# Designing a minibinder for ribosomal protein bS6

How can a small protein cover a surface where nonpolar and aromatic side chains lie among charged ones, without stranding a charge away from water? This is the problem posed by the strands and neighboring loops of small ribosomal subunit protein bS6 from Protochlamydia amoebophila.

Target sequence: MSQKVQNLYEGMYVISATLSDDARHKALDRIQTGITGHGGEIKKLHEQGRRRLAYEIDGHREGYYYLVYFTAPSSAISDLWQEYHLNEDLIRFITLRTDEVMEKIEFKTLDEQQ

Starting binder: GEEKFEARELLGGKIVKIYRWRDEDDGSKVVKLVFEDGSWLQLEQQENEPARYRSSNLKLSKKELQSAIRFAALFL

Structure prediction before any mutation:
Amino acid sequence: MSQKVQNLYEGMYVISATLSDDARHKALDRIQTGITGHGGEIKKLHEQGRRRLAYEIDGHREGYYYLVYFTAPSSAISDLWQEYHLNEDLIRFITLRTDEVMEKIEFKTLDEQQ
Amino acid sequence: GEEKFEARELLGGKIVKIYRWRDEDDGSKVVKLVFEDGSWLQLEQQENEPARYRSSNLKLSKKELQSAIRFAALFL
């Protein structure tokens, strides 16, 4: 079985603020399990908290923002995108290829001026 | 179509304009940040692919650039 090339990614996820705390954590766990289920490995999770969205998305004006650093084969990104697109608890997601796991995240210079 | 956001309430002067649109050819979601010195950063999200960015010659450190990209992502 040939070894697949692994890349490092930063996943940015906004989970619905209408969920209970328990349902939100289960939705976050589902995201992480989806990554490992496609051959990936979770490297770091940053919880950025409840934030106002820049605009209304599907009736939501707030959400819980998470950053997940993970490795995965490049083929997994397409599969994950399709799963995320169908996930009703996930109001926004973006995947960025990166070279570095950020151990500390600083949002204050950009977000606190709202 | 193209969506625009006024940025002046958001950043106190560093980012002066935020544009958001869908590319008519490939359907990607695009956000462009314009800084007060006229430089810019553009974040693009296409289906089934990691997002990409392009920029003018920004005078930002690596950490500042990453922070700006994360900020742009809030508008996708």

All structures and outcomes here come from computational prediction, not from experiment. Each design mutates the binder and is compared with the baseline, the best design up to that point.

## Design 1: positions 10 and 75

Leucine 10 goes to proline in a loop, and phenylalanine 75 to tyrosine in the helix. Leu10 grazes target Leu110 and Gln113, while Phe75 rests on target Ala54. The pair is predicted to be helpful and is kept. Pro10 has no lasting contact, and Tyr75 touches both target Ala54 and Leu110. That bridge may explain the gain, though neither mutation is tested alone.

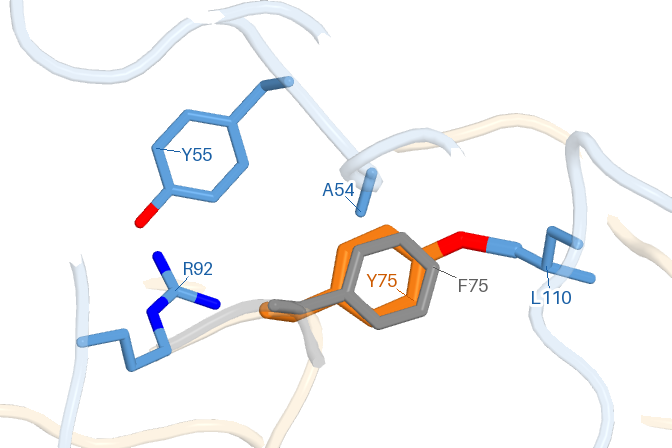
Phenylalanine 75 (gray) to tyrosine (orange), with target Ala54, Tyr55, Arg92 and Leu110 (blue). Dashes in these pictures mark polar contacts in a single prediction; the text counts only contacts that most of the models share.

## Design 2: positions 48 and 76

Two loop residues change: asparagine 48 to glycine and leucine 76 to isoleucine. Asn48 hydrogen-bonds to target Ser78 and touches Trp81; Leu76 lies against target Ile94, its backbone hydrogen-bonded to Tyr55. This design is expected to be a stronger binder and becomes the baseline. Gly48 only brushes the target, Ile76 keeps both contacts, and binder Gln45 now meets target Ile94. Either mutation could be improving the fit there.

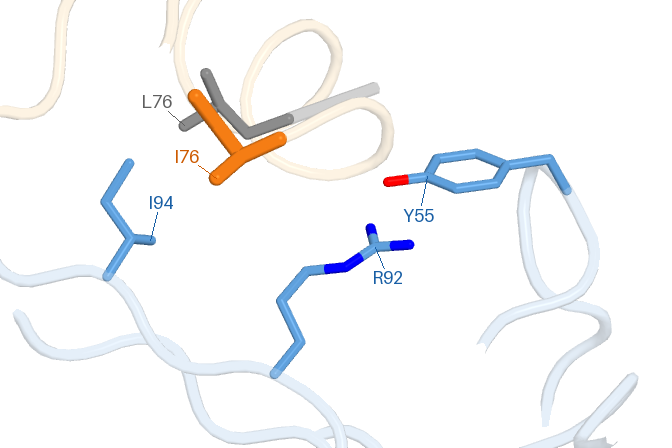
Leucine 76 to isoleucine, beside target Tyr55, Arg92 and Ile94.

## Design 3: position 76

Isoleucine 76 to valine shortens the terminal side chain that lies on target Ile94. The mutation is predicted to be harmful and is dropped. Valine keeps the contacts and adds a backbone hydrogen bond to target Arg92, so the cause is unclear; perhaps it buries less nonpolar surface.

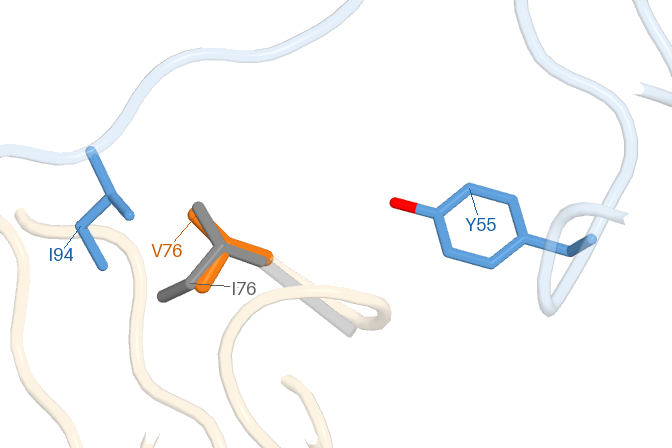
Isoleucine 76 to valine, beside target Tyr55 and Ile94.

## Design 4: positions 71 and 74

In the helix, phenylalanine 71 goes to tyrosine and leucine 74 to alanine. Phe71 skims target Leu110, and Leu74 nestles among target Met12, Tyr65 and Phe107. A weaker binder is expected, so the baseline stands. Tyr71 finds no stable partner, and Ala74 makes only a backbone hydrogen bond to target Arg92. Lost leucine packing is plausible as a cause, but Tyr71 may contribute.

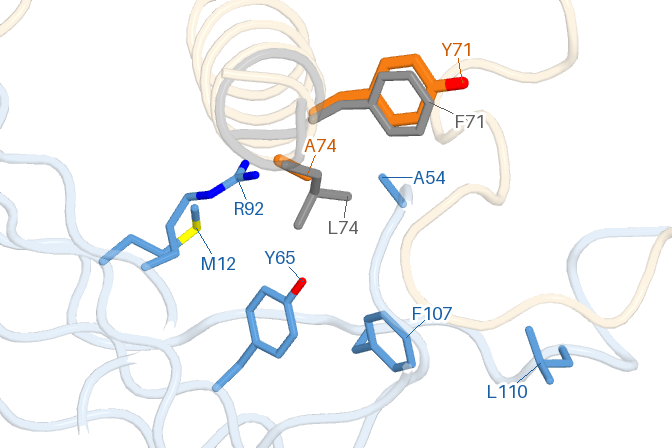
Leucine 74 to alanine and phenylalanine 71 to tyrosine, near target Met12, Tyr65, Phe107 and Leu110.

## Design 5: positions 47 and 74

Glutamate 47 to proline alters a loop residue touching target Trp81, while leucine 74 to glutamine makes the contact with target Met12, Tyr65 and Phe107 polar. The combination is predicted to be helpful and carries forward. Pro47 stays on Trp81, and Gln74 touches Phe107 and hydrogen-bonds to the backbone of target Lys108. Proline may stiffen the loop, and its ring generally suits aromatic partners.

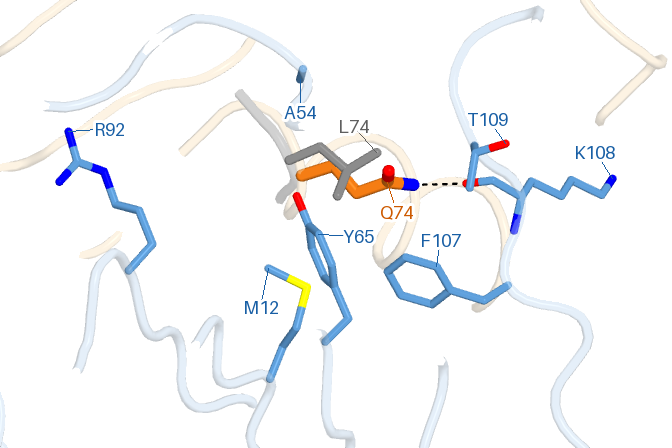
Leucine 74 to glutamine, near target Met12, Tyr65, Phe107 and Lys108.

## Design 6: positions 43 and 76

Leucine 43 to valine, in the fourth strand, accompanies isoleucine 76 to leucine. Both old residues press against target Ile94. The pair is predicted to be very harmful and is discarded. Leu76 still reaches Ile94 but Val43 does not, and binder Ala51 and Ala73 lose contact with target Ile94 and Met12, respectively. The nonpolar cluster probably loosens.

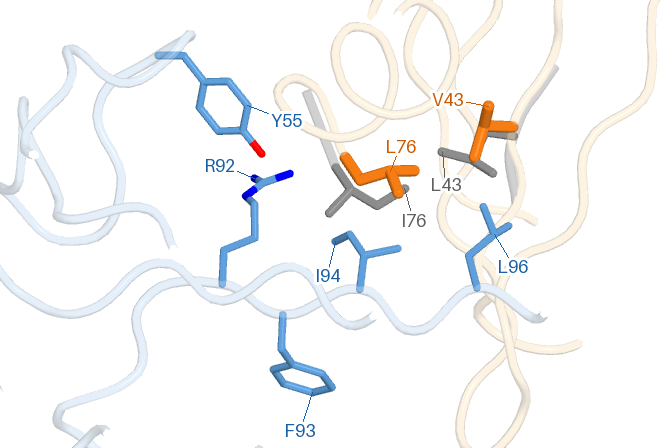
Isoleucine 76 to leucine and leucine 43 to valine, around target Tyr55, Ile94 and Leu96.

## Design 7: position 66

Glutamine 66 to arginine lengthens a helix residue that just reaches target Met102. The mutation is predicted to be harmless, with no gain, and is not kept. Arg66 forms salt bridges with target Asp99 and Glu100, which may only repay the cost of displacing water.

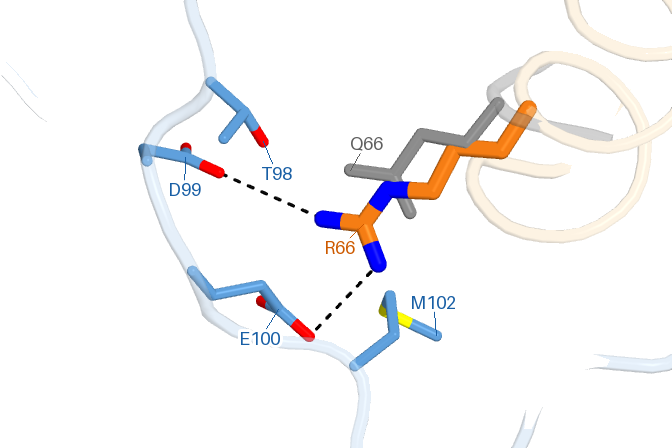
Glutamine 66 to arginine, near target Asp99, Glu100 and Met102.

## Design 8: positions 51 and 69

Alanine 51 goes to asparagine and isoleucine 69 to aspartate. Ala51, in a loop, touches target Ile94 and Leu96 and pairs its backbone with target Thr95; Ile69, in the helix, covers Leu96. A much weaker binder is expected, and both are dropped. No reliable bound arrangement emerges. Polar groups probably suit this greasy patch poorly, though the blame cannot be divided.

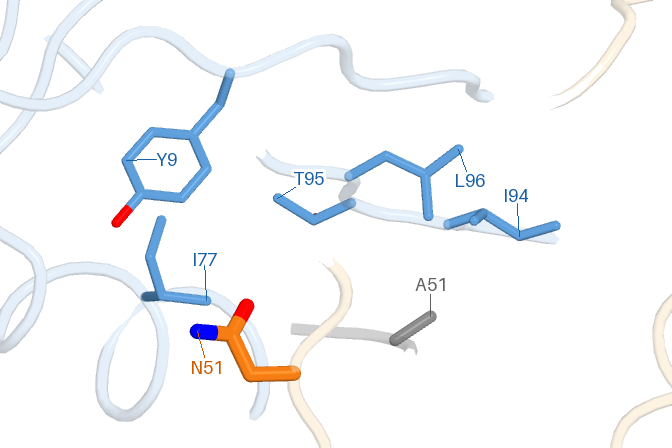
Alanine 51 to asparagine, near target Ile94, Thr95 and Leu96.

## Design 9: positions 63 and 76

Lysine 63 to leucine changes a helix residue grazing target Met102, and isoleucine 76 to valine again trims the contact with target Ile94. The pair is predicted to be harmful and is set aside. Leu63 remains peripheral, and Val76 behaves as in design 3, so valine alone could account for the loss.

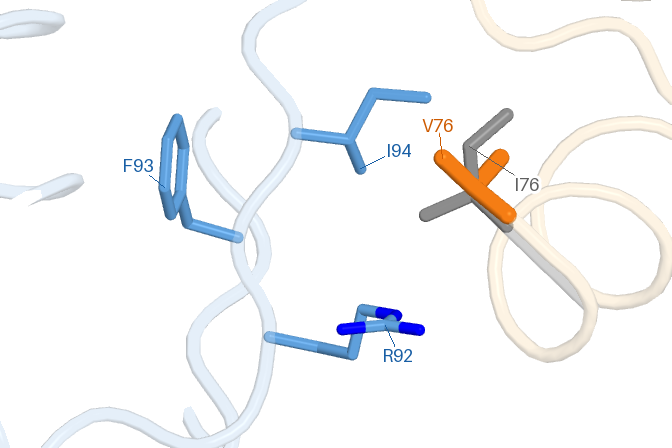
Isoleucine 76 to valine, beside target Arg92, Phe93 and Ile94.

## Design 10: position 73

Alanine 73 to arginine enlarges a helix residue facing target Met12 and Ile94. This is predicted to be very harmful, and alanine stays. Arg73 gains a salt bridge to target Glu10, but the binder shifts, pulling its Ile69 off target Leu96 and its Gln74 off target Phe107. There seems to be too little room.

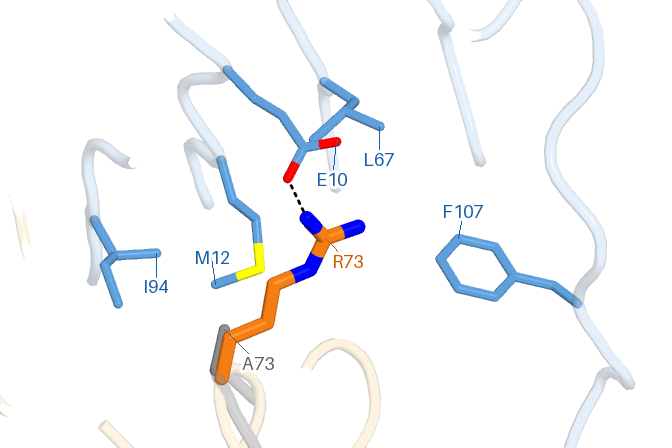
Alanine 73 to arginine, near target Glu10, Met12 and Ile94.

## Design 11: position 74

Glutamine 74 to histidine replaces the residue contacting target Phe107 and the Lys108 backbone. The design is expected to be a weaker binder and is not adopted. His74 keeps Phe107 but trades the Lys108 hydrogen bond for bonds to target Tyr65 and the Ala54 backbone. These contacts do not explain the loss.

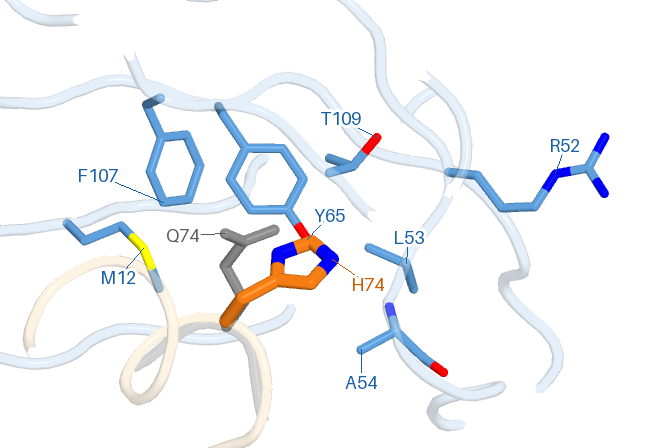
Glutamine 74 to histidine, among target Ala54, Tyr65 and Phe107.

## Design 12: positions 20 and 75

Arginine 20 goes to serine and tyrosine 75 to glycine. Arg20, in the second strand, lies against and hydrogen-bonds to target Tyr55, close to the like-charged target Arg92; Tyr75 spans target Ala54 and Leu110. A much weaker binder is expected, and neither is kept. The binder moves: Ser20 meets target Ile57, and Gly75 offers only a backbone hydrogen bond to Tyr55. Losing two large side chains probably outweighs any relief from repulsion.

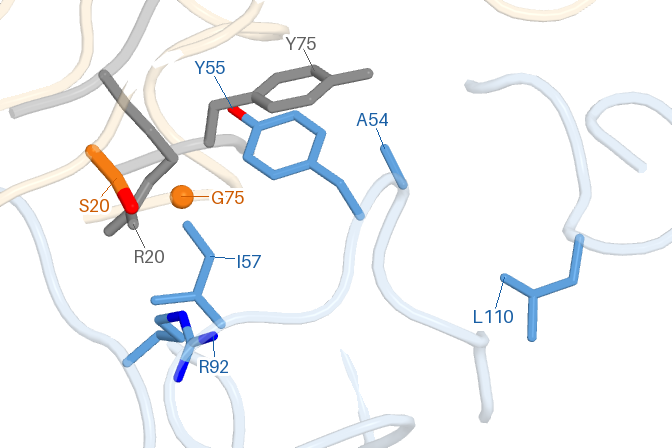
Tyrosine 75 to glycine and arginine 20 to serine, near target Ala54, Tyr55, Ile57 and Leu110.

## Design 13: positions 70 and 75

The helix takes arginine 70 to leucine and tyrosine 75 to threonine. Arg70 forms a salt bridge with target Glu10 and a hydrogen bond with target Tyr69; Tyr75 contacts target Ala54 and Leu110. The pair is predicted to be very harmful and is rejected. In a shifted complex, Leu70 meets target Leu67 and Phe107, while Thr75 bonds to target Tyr55 through its backbone. The missing ion pair, the missing ring or both may be responsible.

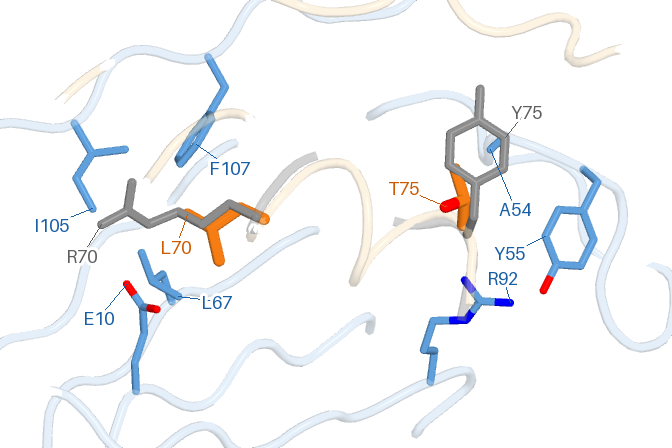
Arginine 70 to leucine and tyrosine 75 to threonine, near target Glu10, Ala54, Leu67 and Phe107.

## Design 14: position 74

Glutamine 74 to leucine restores the original residue where glutamine contacts target Phe107 and Lys108. The reversal is predicted to be harmless but no better, so glutamine remains. Leu74 lies against target Tyr65, Phe107 and Thr109, apparently offsetting the lost hydrogen bond. This suggests that Pro47 supplies the gain in design 5.

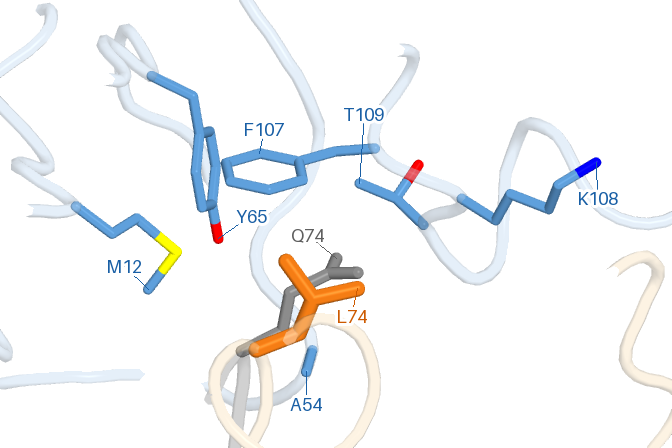
Glutamine 74 to leucine, among target Tyr65, Phe107, Lys108 and Thr109.

## Design 15: position 45

Glutamine 45 to aspartate changes a fourth-strand residue that touches target Ile94 and hydrogen-bonds to the backbone of target Phe93. The mutation is predicted to be helpful and is kept. Asp45 retains only the Ile94 contact, leaving the gain unexplained, although its negative charge might suit the neighborhood of target Arg92.

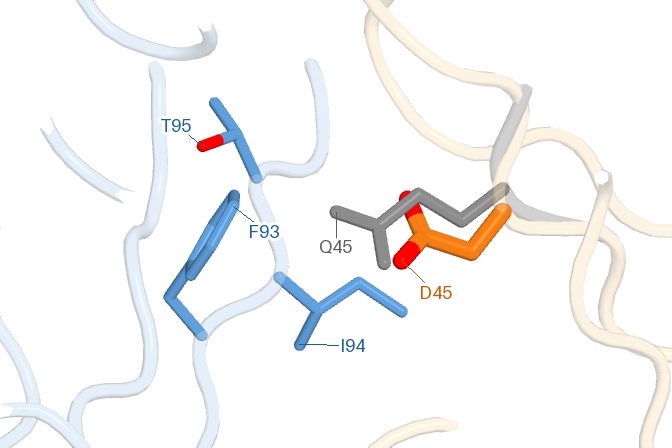
Glutamine 45 to aspartate, beside target Phe93, Ile94 and Thr95.

## Design 16: positions 50 and 66

Proline 50 to alanine accompanies glutamine 66 to arginine. Pro50, in a loop, rests on target Tyr9 and Ile77; Gln66 skims target Thr98 and Met102. The pair is predicted to be harmless, without benefit, and the baseline stands. Ala50 keeps only Tyr9, Arg66 again pairs with target Asp99 and Glu100, and binder Arg70 loses its bond to target Tyr69. These changes may be minor or may cancel.

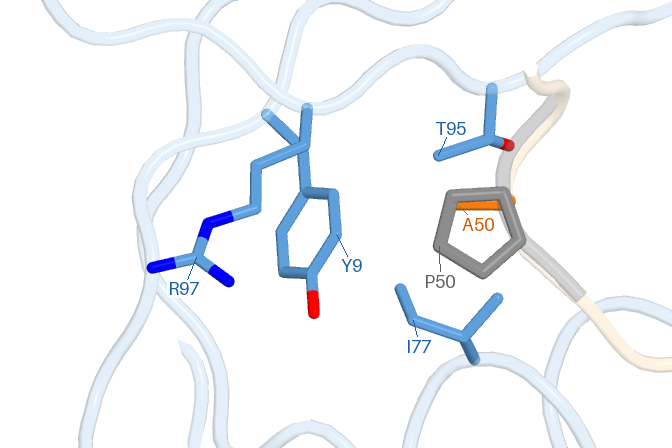
Proline 50 to alanine, near target Tyr9 and Ile77.

## What the predictions favor

Design 15 is the best overall and is expected to be a much stronger binder than the start. It carries Pro10, Asp45, Pro47, Gly48, Gln74, Tyr75 and Ile76.

Final binder: GEEKFEAREPLGGKIVKIYRWRDEDDGSKVVKLVFEDGSWLQLEDQPGEPARYRSSNLKLSKKELQSAIRFAAQYI

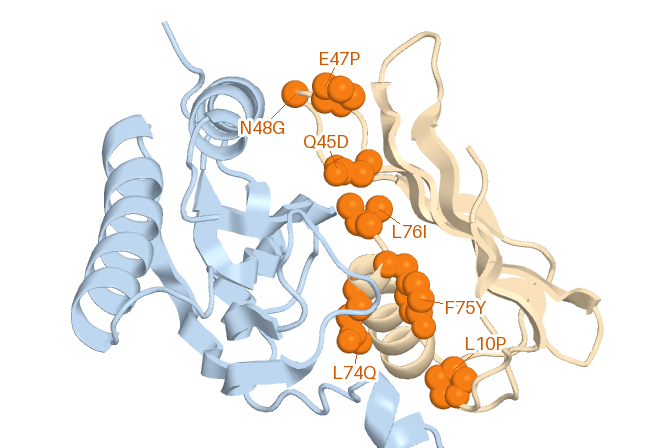
The final complex, with the target pale blue, the binder pale orange and the mutated side chains as orange spheres.

The predictions favor a closely fitted nonpolar center, with binder Leu43, Ala51, Ile69, Ala73 and Ile76 covering target Met12, Ile94 and Leu96. Around it, they favor binder Arg70 opposite target Glu10, Arg20 on target Tyr55, an aromatic ring at 75 against target Ala54, proline at 47 on target Trp81, and aspartate at 45. Binder position 74 accepts glutamine or leucine. Several of these preferences rest on paired mutations and remain tentative.

Extra salt bridges from binder position 66 bring no predicted benefit. The changes to avoid in the binder are bulk at 73, valine at 76, histidine at 74 and, judging from paired mutations, polar residues at 51 and 69 or shorter side chains at 20, 43, 70, 74 and 75.